The target is a bacterial metallopeptidase family protein.

Target sequence: MAEGRGERIVATLDLETFTRLAGAIADELPPRLLRDLNGGISVLPGKKRDGKYYLMGEYIEDPVLGKVIFIHYGSFREILGNAPVEEWEEELRETIVHELRHHVESLAGVDDLSVEEEEELAAEEEENGASSG

Starting nanobody, numbered sequentially along the chain: QVQLQESGGGLVQPGGSLRLSCAASGRGLRLYDMSWFRQAPGKEREFVATASGGSGSTFYADSVQGRFTVSRDNAKNTVYLQMNSLKPEDTAVYYCAIERATKRPGNRIYWGQGTQVTVSS

Folding the sequences together gives this model.
């Protein structure tokens, strides 16, 4: 029974809440995927672009910082604005898993990617938008 | 999976106007640049206009600047192309296209099926 609906106006997700959400998402992931990510996941406040694209996250291997995933809150804010928090979480989860694939593939360049690691990544990637209703 | 449905094409006399619509199915279409391209018989597909994701900036090919206006309605996941002062050389199949505004491996352009615009006296 569909009706016209009054949309609640929600504030843009703030940086503190966004950062807490990123941590919660990381805590839900299989620990094997995070092995040797010694720089962790770091949320940066600004936006970043790569050519015409917004860069939502990056995987970096740095001699000083180690192996780190940066998440660009400003890019999320620019793209998502006042979207419902569910859209923020979905995009943030997808971004973290995407950058984690870079990390895991880099580790495979030292050792072969295990069947278990590939299956775990694929399962996390399939969560994006896939729903049998 | 994203599906695109164009509408609004037709036959119009020179100097006339048409408004094309393209409805997209999918969540998070704020994440996409939404564009129009066109292809005349025997020619390659060419860029017409874009409404960017995020900023909402618009961009136009030189040949349509000042005559065409692209806009988007994120609530309806729809992009529009208002075409004014139409000329015979605007005759083409017009395609809606979307591409993710965020960088991802395997980014691809999703295309609609096209709608025919014919400008003839």
């Amino acid at each position: 029974m569909a009706e016209g609906r009054g949309e609640r106006i929600v504030a843009t997700l703030d940086l503190e809440t966004f950062t807490r959400l990123a941590g919660a998402i990381a805590d839900e992931l299989p620990p094997r995927l995070l092995r040797d990510l010694n720089g962790g996941i770091s949320v940066l406040p600004g936006k970043k672009r790569d050519g015409k694209y917004y860069l939502m996250g990056e995987y970096i291997e740095d001699p000083v910082l180690g192996k780190v995933i940066f998440i660009h809150y400003g890019s999320f804010r620019e793209i998502l604005g006042n979207a419902p928090v569910e859209e923020w979480e979905e995009e943030l989860r997808e971004t973290i898993v995407h950058e984690l694939r870079h990390h895991v593939e880099s580790l495979a360049g030292v050792d072969d990617l295990s069947v278990e690691e590939e299956e775990e990544l694929a399962a996390e990637e399939e969560e994006n938008g896939a729903s049998s209703g | 999976q994203v599906q695109l449905q164009e509408s609004g094409g037709g036959l119009v006399q020179p100097g006339g106007s048409l408004r094309l619509s393209c409805a997209a199915s999918g969540r998070g279409l704020r994440l996409y640049d939404m564009s129009w391209f066109r292809q005349a018989p025997g020619k390659e597909r060419e860029f017409v206009a874009t409404a960017s994701g995020g900023s909402g900036s618009t961009f136009y090919a030189d040949s349509v600047q000042g005559r065409f206006t692209v806009s988007r309605d994120n609530a309806k996941n729809t992009v529009y192309l208002q075409m004014n002062s139409l000329k015979p050389e605007d005759t083409a199949v017009y395609y809606c296209a979307i591409e993710r505004a965020t960088k991802r491996p395997g980014n691809r352009i999703y295309w609609g099926q096209g709608t025919q615009v014919t400008v003839s006296s």

The structures described here, and every conclusion about binding, come from computation rather than measurement.

The first mutant is L31->R + K103->V. In the starting binder, our initial template, L31 of CDR1 rests against target I79 and E91. K103 of CDR3 contacts target D50, Y53 and L55, with a salt bridge to D50 and a main-chain hydrogen bond to Y54. The pair is predicted to weaken binding, and no reliable complex emerges. A charge may suit the nonpolar I79 poorly, but the two edits cannot be separated.

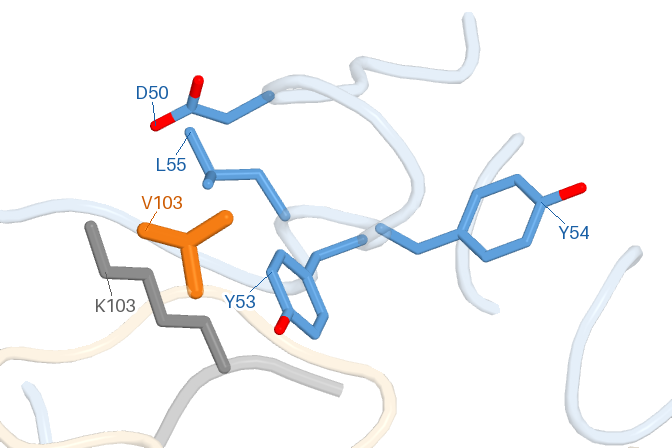
Binder K103->V beside target D50, Y53, Y54 and L55, with the old side chain gray, the new one orange and target residues blue. These views use one predicted model apiece and draw its polar contacts as dashes; only those that persist from model to model count as bonds in the text.

L31->G + T102->S trims the leucine next to target I79 and a CDR3 threonine that touches target M56. This is computed to be unfavorable, and the binder's placement is uncertain. Both edits remove nonpolar surface, which probably costs packing.

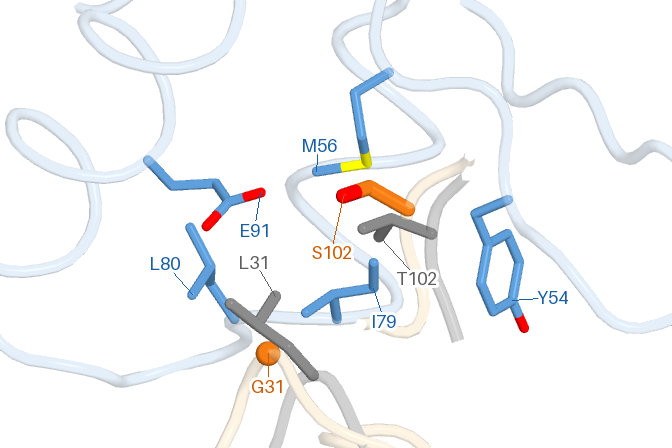
Binder L31->G and T102->S with target Y54, M56, I79, L80 and E91.

G28->N + G53->P replaces glycines in CDR1 and CDR2 that only graze target E87 and I79, respectively. The mutant is predicted to bind more tightly and becomes the template. N28 hydrogen-bonds to target E94 and P53 settles against I79, although binder E99 stops packing against target Y53. Either new contact could help, and proline may also stiffen its loop.

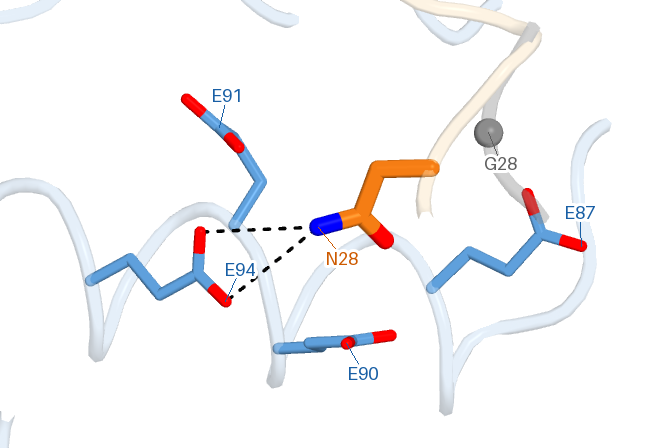
Binder G28->N near target E87, E90, E91 and E94.

Next comes L31->P + R104->L. Binder L31 contacts target I79 and E91, while R104 of CDR3 forms salt bridges with target E91 and E94, hydrogen-bonds to T95 and leans on H98. The prediction is strongly deleterious, with no dependable pose. Leucine cannot pair with the glutamates of this helix, and proline may distort CDR1.

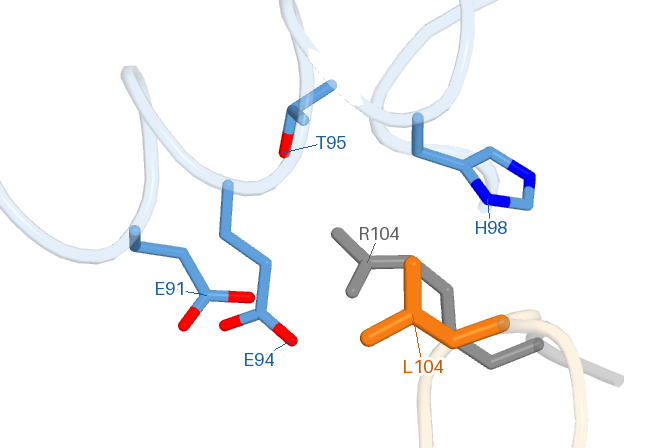
Binder R104->L with target E91, E94, T95 and H98.

In A101->Y + T102->V, the binder's alanine shares a main-chain hydrogen bond with target Y54, and the threonine touches M56. Predicted binding is much weaker, and the complex is unresolved. Where two backbones approach so closely, there may be no room for a tyrosine ring, though valine could also contribute.

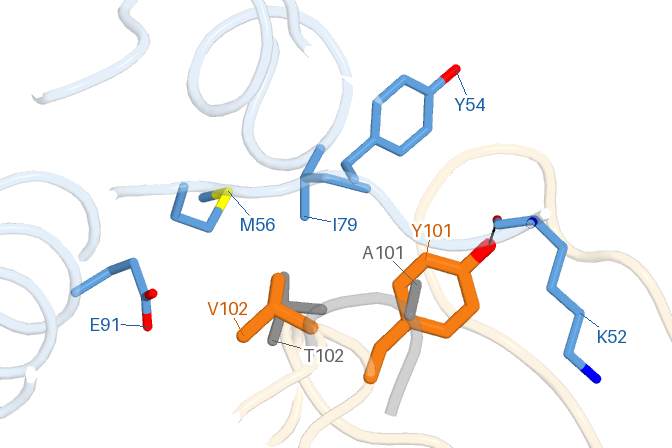
Binder A101->Y and T102->V among target K52, Y54, M56, I79 and E91.

K103->R + R104->Q alters the binder's salt-bridge partners for target D50 and for E91 and E94. It is predicted to be deleterious and yields no convincing pose. Arginine preserves the charge at 103, so suspicion falls on glutamine, which can hydrogen-bond but offers the glutamates no opposite charge.

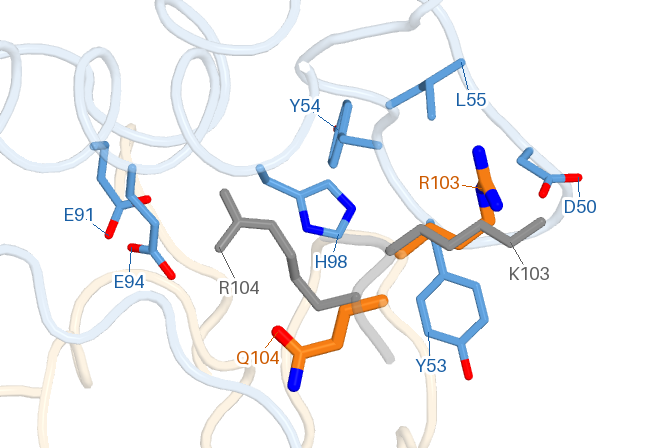
Binder K103->R and R104->Q with target D50, Y53, Y54, L55, E91, E94 and H98.

G54->L + R104->S changes a CDR2 glycine, whose main chain hydrogen-bonds to that of target I79, along with the arginine facing E91 and E94. The result is computed to be highly unfavorable, without a settled pose. Serine is short and uncharged, and leucine may crowd the backbone contact.

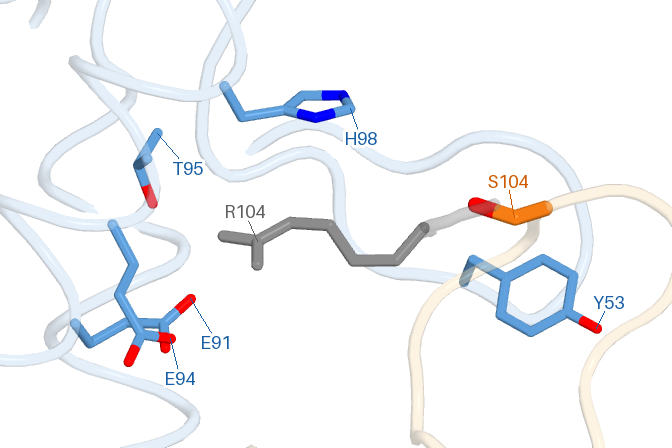
Binder R104->S, laid onto the template's pose, with target Y53, E91, E94, T95 and H98.

Now consider D33->N + S55->D. D33 in CDR1 has no stable target contact, and S55 in CDR2 makes a main-chain hydrogen bond with target E78. These edits are predicted to strengthen binding, and both are carried forward. N33 hydrogen-bonds to the backbone of target K52. D55 forms salt bridges with target K47 and R49 and a backbone hydrogen bond with Y54, which plausibly outweigh its closeness to the like-charged E78.

Neighboring contacts shift too. Binder T50 and F59 now lie against target K52, and binder S52 hydrogen-bonds to R49, while binder R30 lets go of target E87 and L31 of E91.

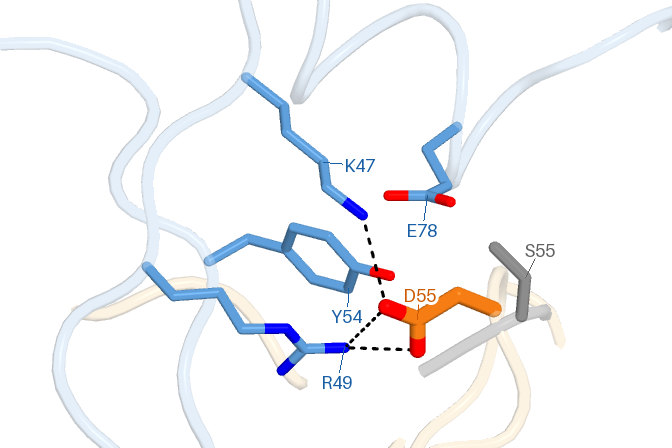
Binder S55->D, with the old binder laid onto the new pose, beside target K47, R49, Y54 and E78.

R30->K + F59->D edits a CDR1 arginine that now just brushes target I79 and the CDR2 phenylalanine covering target G51 and K52. This mutant is predicted to bind far more weakly, and its position is uncertain. Losing the ring seems the larger change, since aspartate could attract a lysine but cannot supply a broad packing surface.

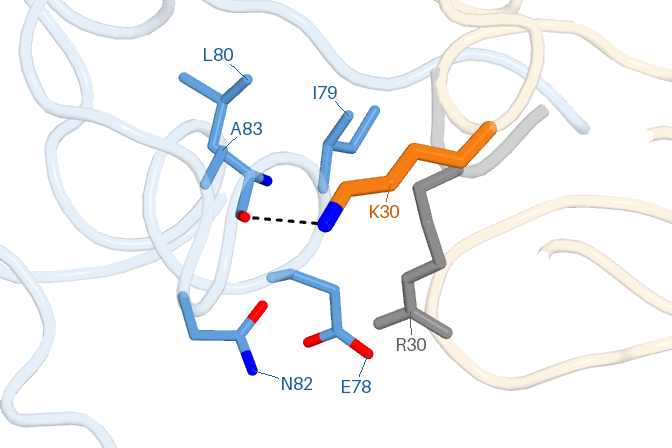
Binder R30->K near target E78, I79, L80, N82 and A83.

With T102->V + K103->L, we return to the binder residues touching target M56 and target D50, Y53 and Y54. The change is predicted to be neutral, so the template stands. V102 still meets M56, and L103 keeps Y53 while giving up the D50 salt bridge and the Y54 hydrogen bond. The lysine's charge therefore looks dispensable. Valine's tolerance here also points toward tyrosine as the problem in A101->Y + T102->V.

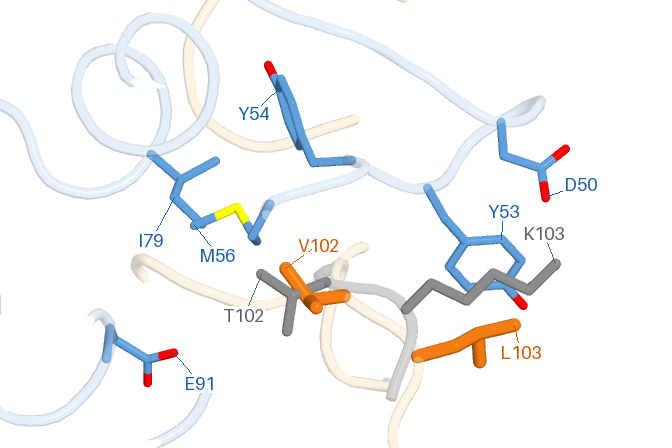
Binder T102->V and K103->L with target D50, Y53, Y54, M56, I79 and E91.

F59->H + R104->I replaces the binder's ring over target G51 and K52 and its arginine at E91, E94 and T95. A large loss of binding is predicted, with no trustworthy complex. Isoleucine cannot form the salt bridge to E91, and the smaller, more polar histidine may be a poor stand-in for phenylalanine.

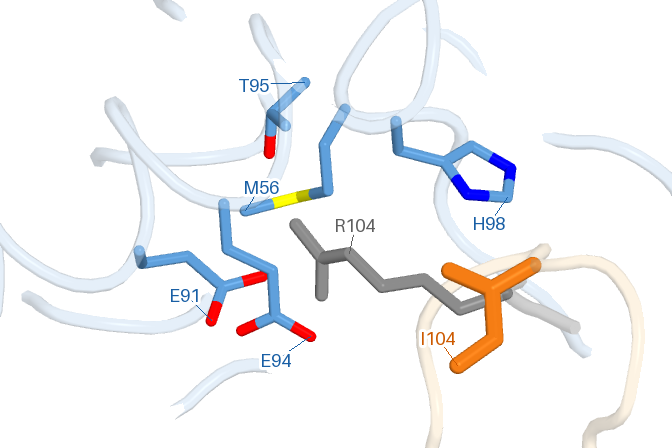
Binder R104->I with target M56, E91, E94, T95 and H98.

In S52->D + Y110->W, the CDR2 serine hydrogen-bonds to target R49, while the CDR3 tyrosine has no lasting target contact. The pair is computed to be unfavorable. W110 likewise makes no steady contact. D52 gains a salt bridge with R49 and a hydrogen bond with target Y54, and binder E99 pairs with target K52. However, binder D55 loses target K47, and T50 and F59 come off target K52. An added salt bridge may not pay when it disturbs its neighbors.

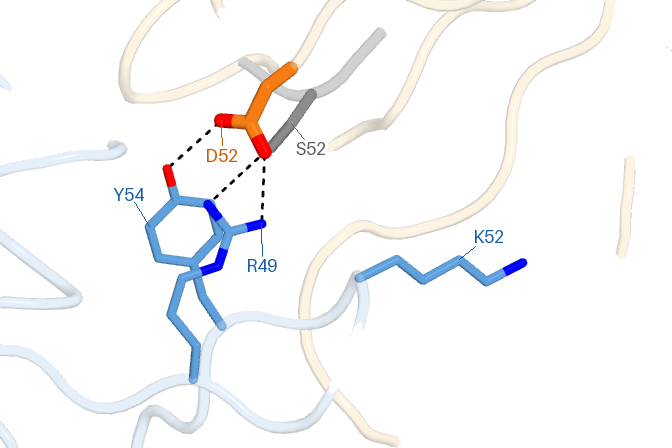
Binder S52->D beside target R49, K52 and Y54.

L31->F + K103->P changes the binder's leucine on target I79 and its lysine at target D50, Y53 and Y54. The edits are predicted to be beneficial and enter the template. F31 spans target I79, L80 and E91, and binder P53 packs against I79 again. P103 retains only Y53, much as leucine did. Fuller coverage of the hydrophobic patch is a likely reason, although proline may also help by restraining CDR3.

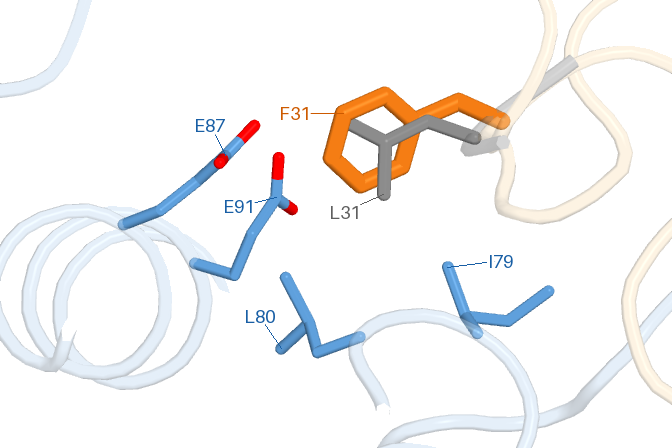
Binder L31->F with target I79, L80, E87 and E91.

Next is R30->K + E99->D. Binder R30 now lies along target I79, L80 and A83 and hydrogen-bonds to the L80 backbone. E99 in CDR3 touches and hydrogen-bonds to target Y53. Predicted binding is essentially unchanged, and neither edit is kept. K30 trades its contacts for a salt bridge with target E87, while D99 preserves the hold on Y53. That lysine is tolerated here suggests F59->D drove the earlier predicted loss.

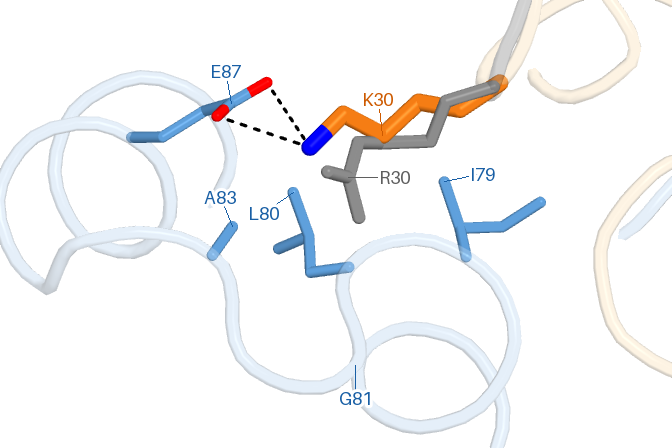
Binder R30->K with target I79, L80, G81, A83 and E87.

N28->K + G54->E involves two light contacts, binder N28 with target E87 and binder G54 with target Y54 and E78. It is predicted to weaken binding severely, and no clear pose results. Such slight contacts do not explain the loss. Since G54->L also appeared in a very unfavorable mutant, the loop may need glycine's small size or backbone freedom.

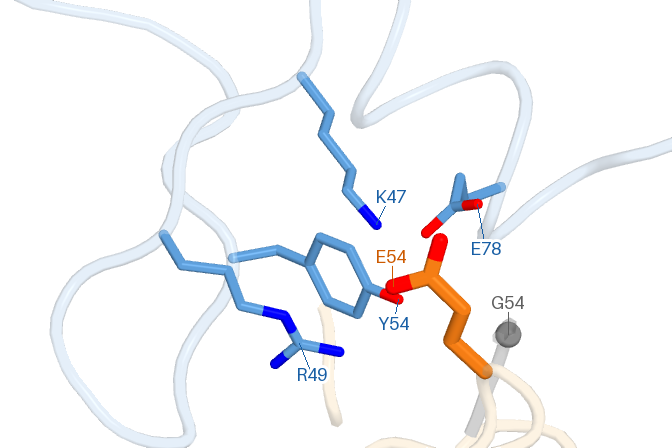
Binder G54->E, laid onto the template's pose, near target K47, R49, Y54 and E78.

R104->K + P105->L edits the binder's arginine paired with target E91 and E94 and the adjacent proline, which skims target H98. The computed effect is neutral, leaving the template as it is. K104 maintains both salt bridges, and L105 only grazes target H98 and R101. Set beside the uncharged replacements, this suggests that positive charge is what matters at 104.

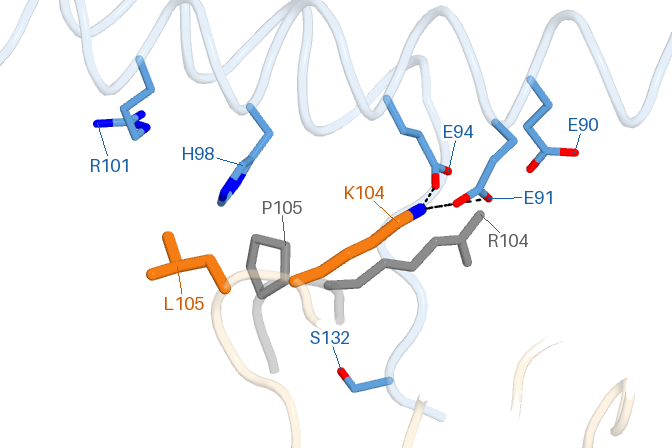
Binder R104->K and P105->L with target E90, E91, E94, H98, R101 and S132.

S52->A + P105->G removes the binder's hydroxyl bonded to target R49 and its proline near H98. This mutant is predicted to bind more tightly and takes over as the template. Both new residues make only faint contact, but binder S57 now hydrogen-bonds to R49 and P53 gains a backbone hydrogen bond with target Y54. Alanine may let CDR2 seat better, though a contribution from glycine cannot be excluded.

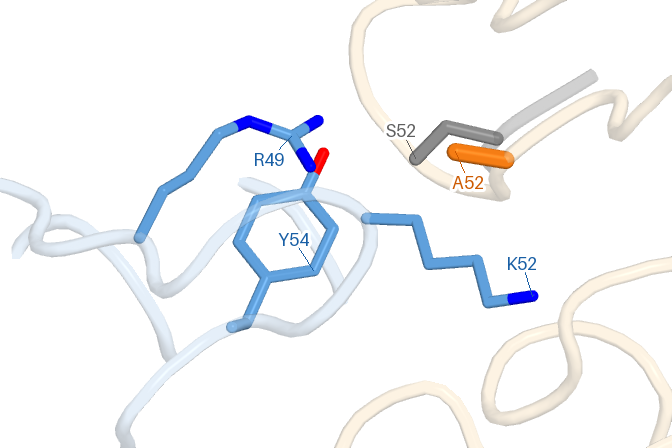
Binder S52->A beside target R49, K52 and Y54.

F59->E + A101->Y changes the binder's ring on target G51 and K52 and the alanine whose main chain bonds to Y54. The combination is predicted to be strongly deleterious, gives no credible pose and is not kept. Lost packing and added crowding may both contribute, as in the earlier mutants at these positions.

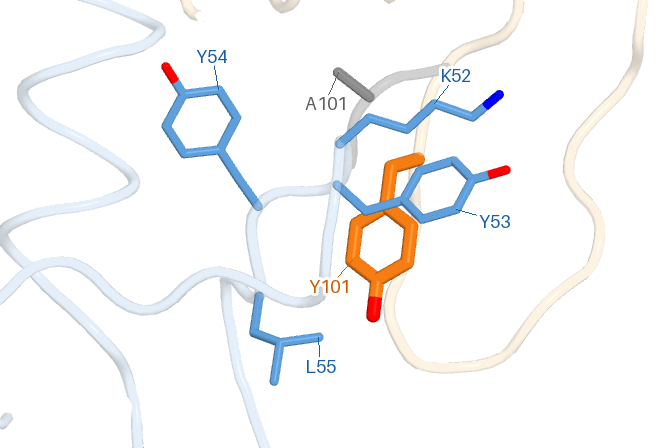
Binder A101->Y, laid onto the template's pose, with target K52, Y53, Y54 and L55.

The best design overall carries G28->N + L31->F + D33->N + S52->A + G53->P + S55->D + K103->P + P105->G. It is predicted to bind much more tightly than the starting nanobody, with moderate confidence in the modelled interface.

Final sequence: QVQLQESGGGLVQPGGSLRLSCAASGRNLRFYNMSWFRQAPGKEREFVATAAPGDGSTFYADSVQGRFTVSRDNAKNTVYLQMNSLKPEDTAVYYCAIERATPRGGNRIYWGQGTQVTVSS

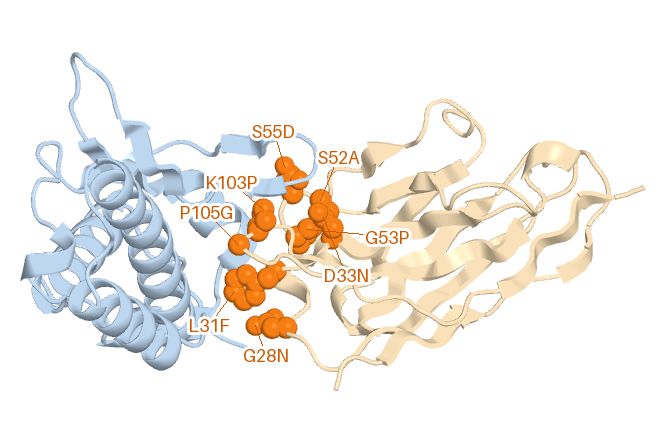
The whole final complex, with the target pale blue, the binder pale orange and side chains that differ from the start as orange spheres.

The predictions favor a binder that matches both charged regions of this target: arginine or lysine at binder 104 for target E91 and E94, supported by R100 at E91, and aspartate at binder 55 for target K47 and R49. They also favor nonpolar cover, with binder F31 and P53 on the target's I79 and L80 patch, F59 over G51 and K52, and threonine or valine at 102 against M56. Binder N33 and A101 hydrogen-bond to the target backbone, while E99 and P103 hold target Y53 without any need for charge at 103.

Because the edits come in pairs, the cautions remain inferences. The predictions argue against an uncharged residue at binder 104, polar or acidic replacements for F59, bulk at 54 or 101, arginine, glycine or proline at 31, and a second acid at 52, where small alanine appears to fit better.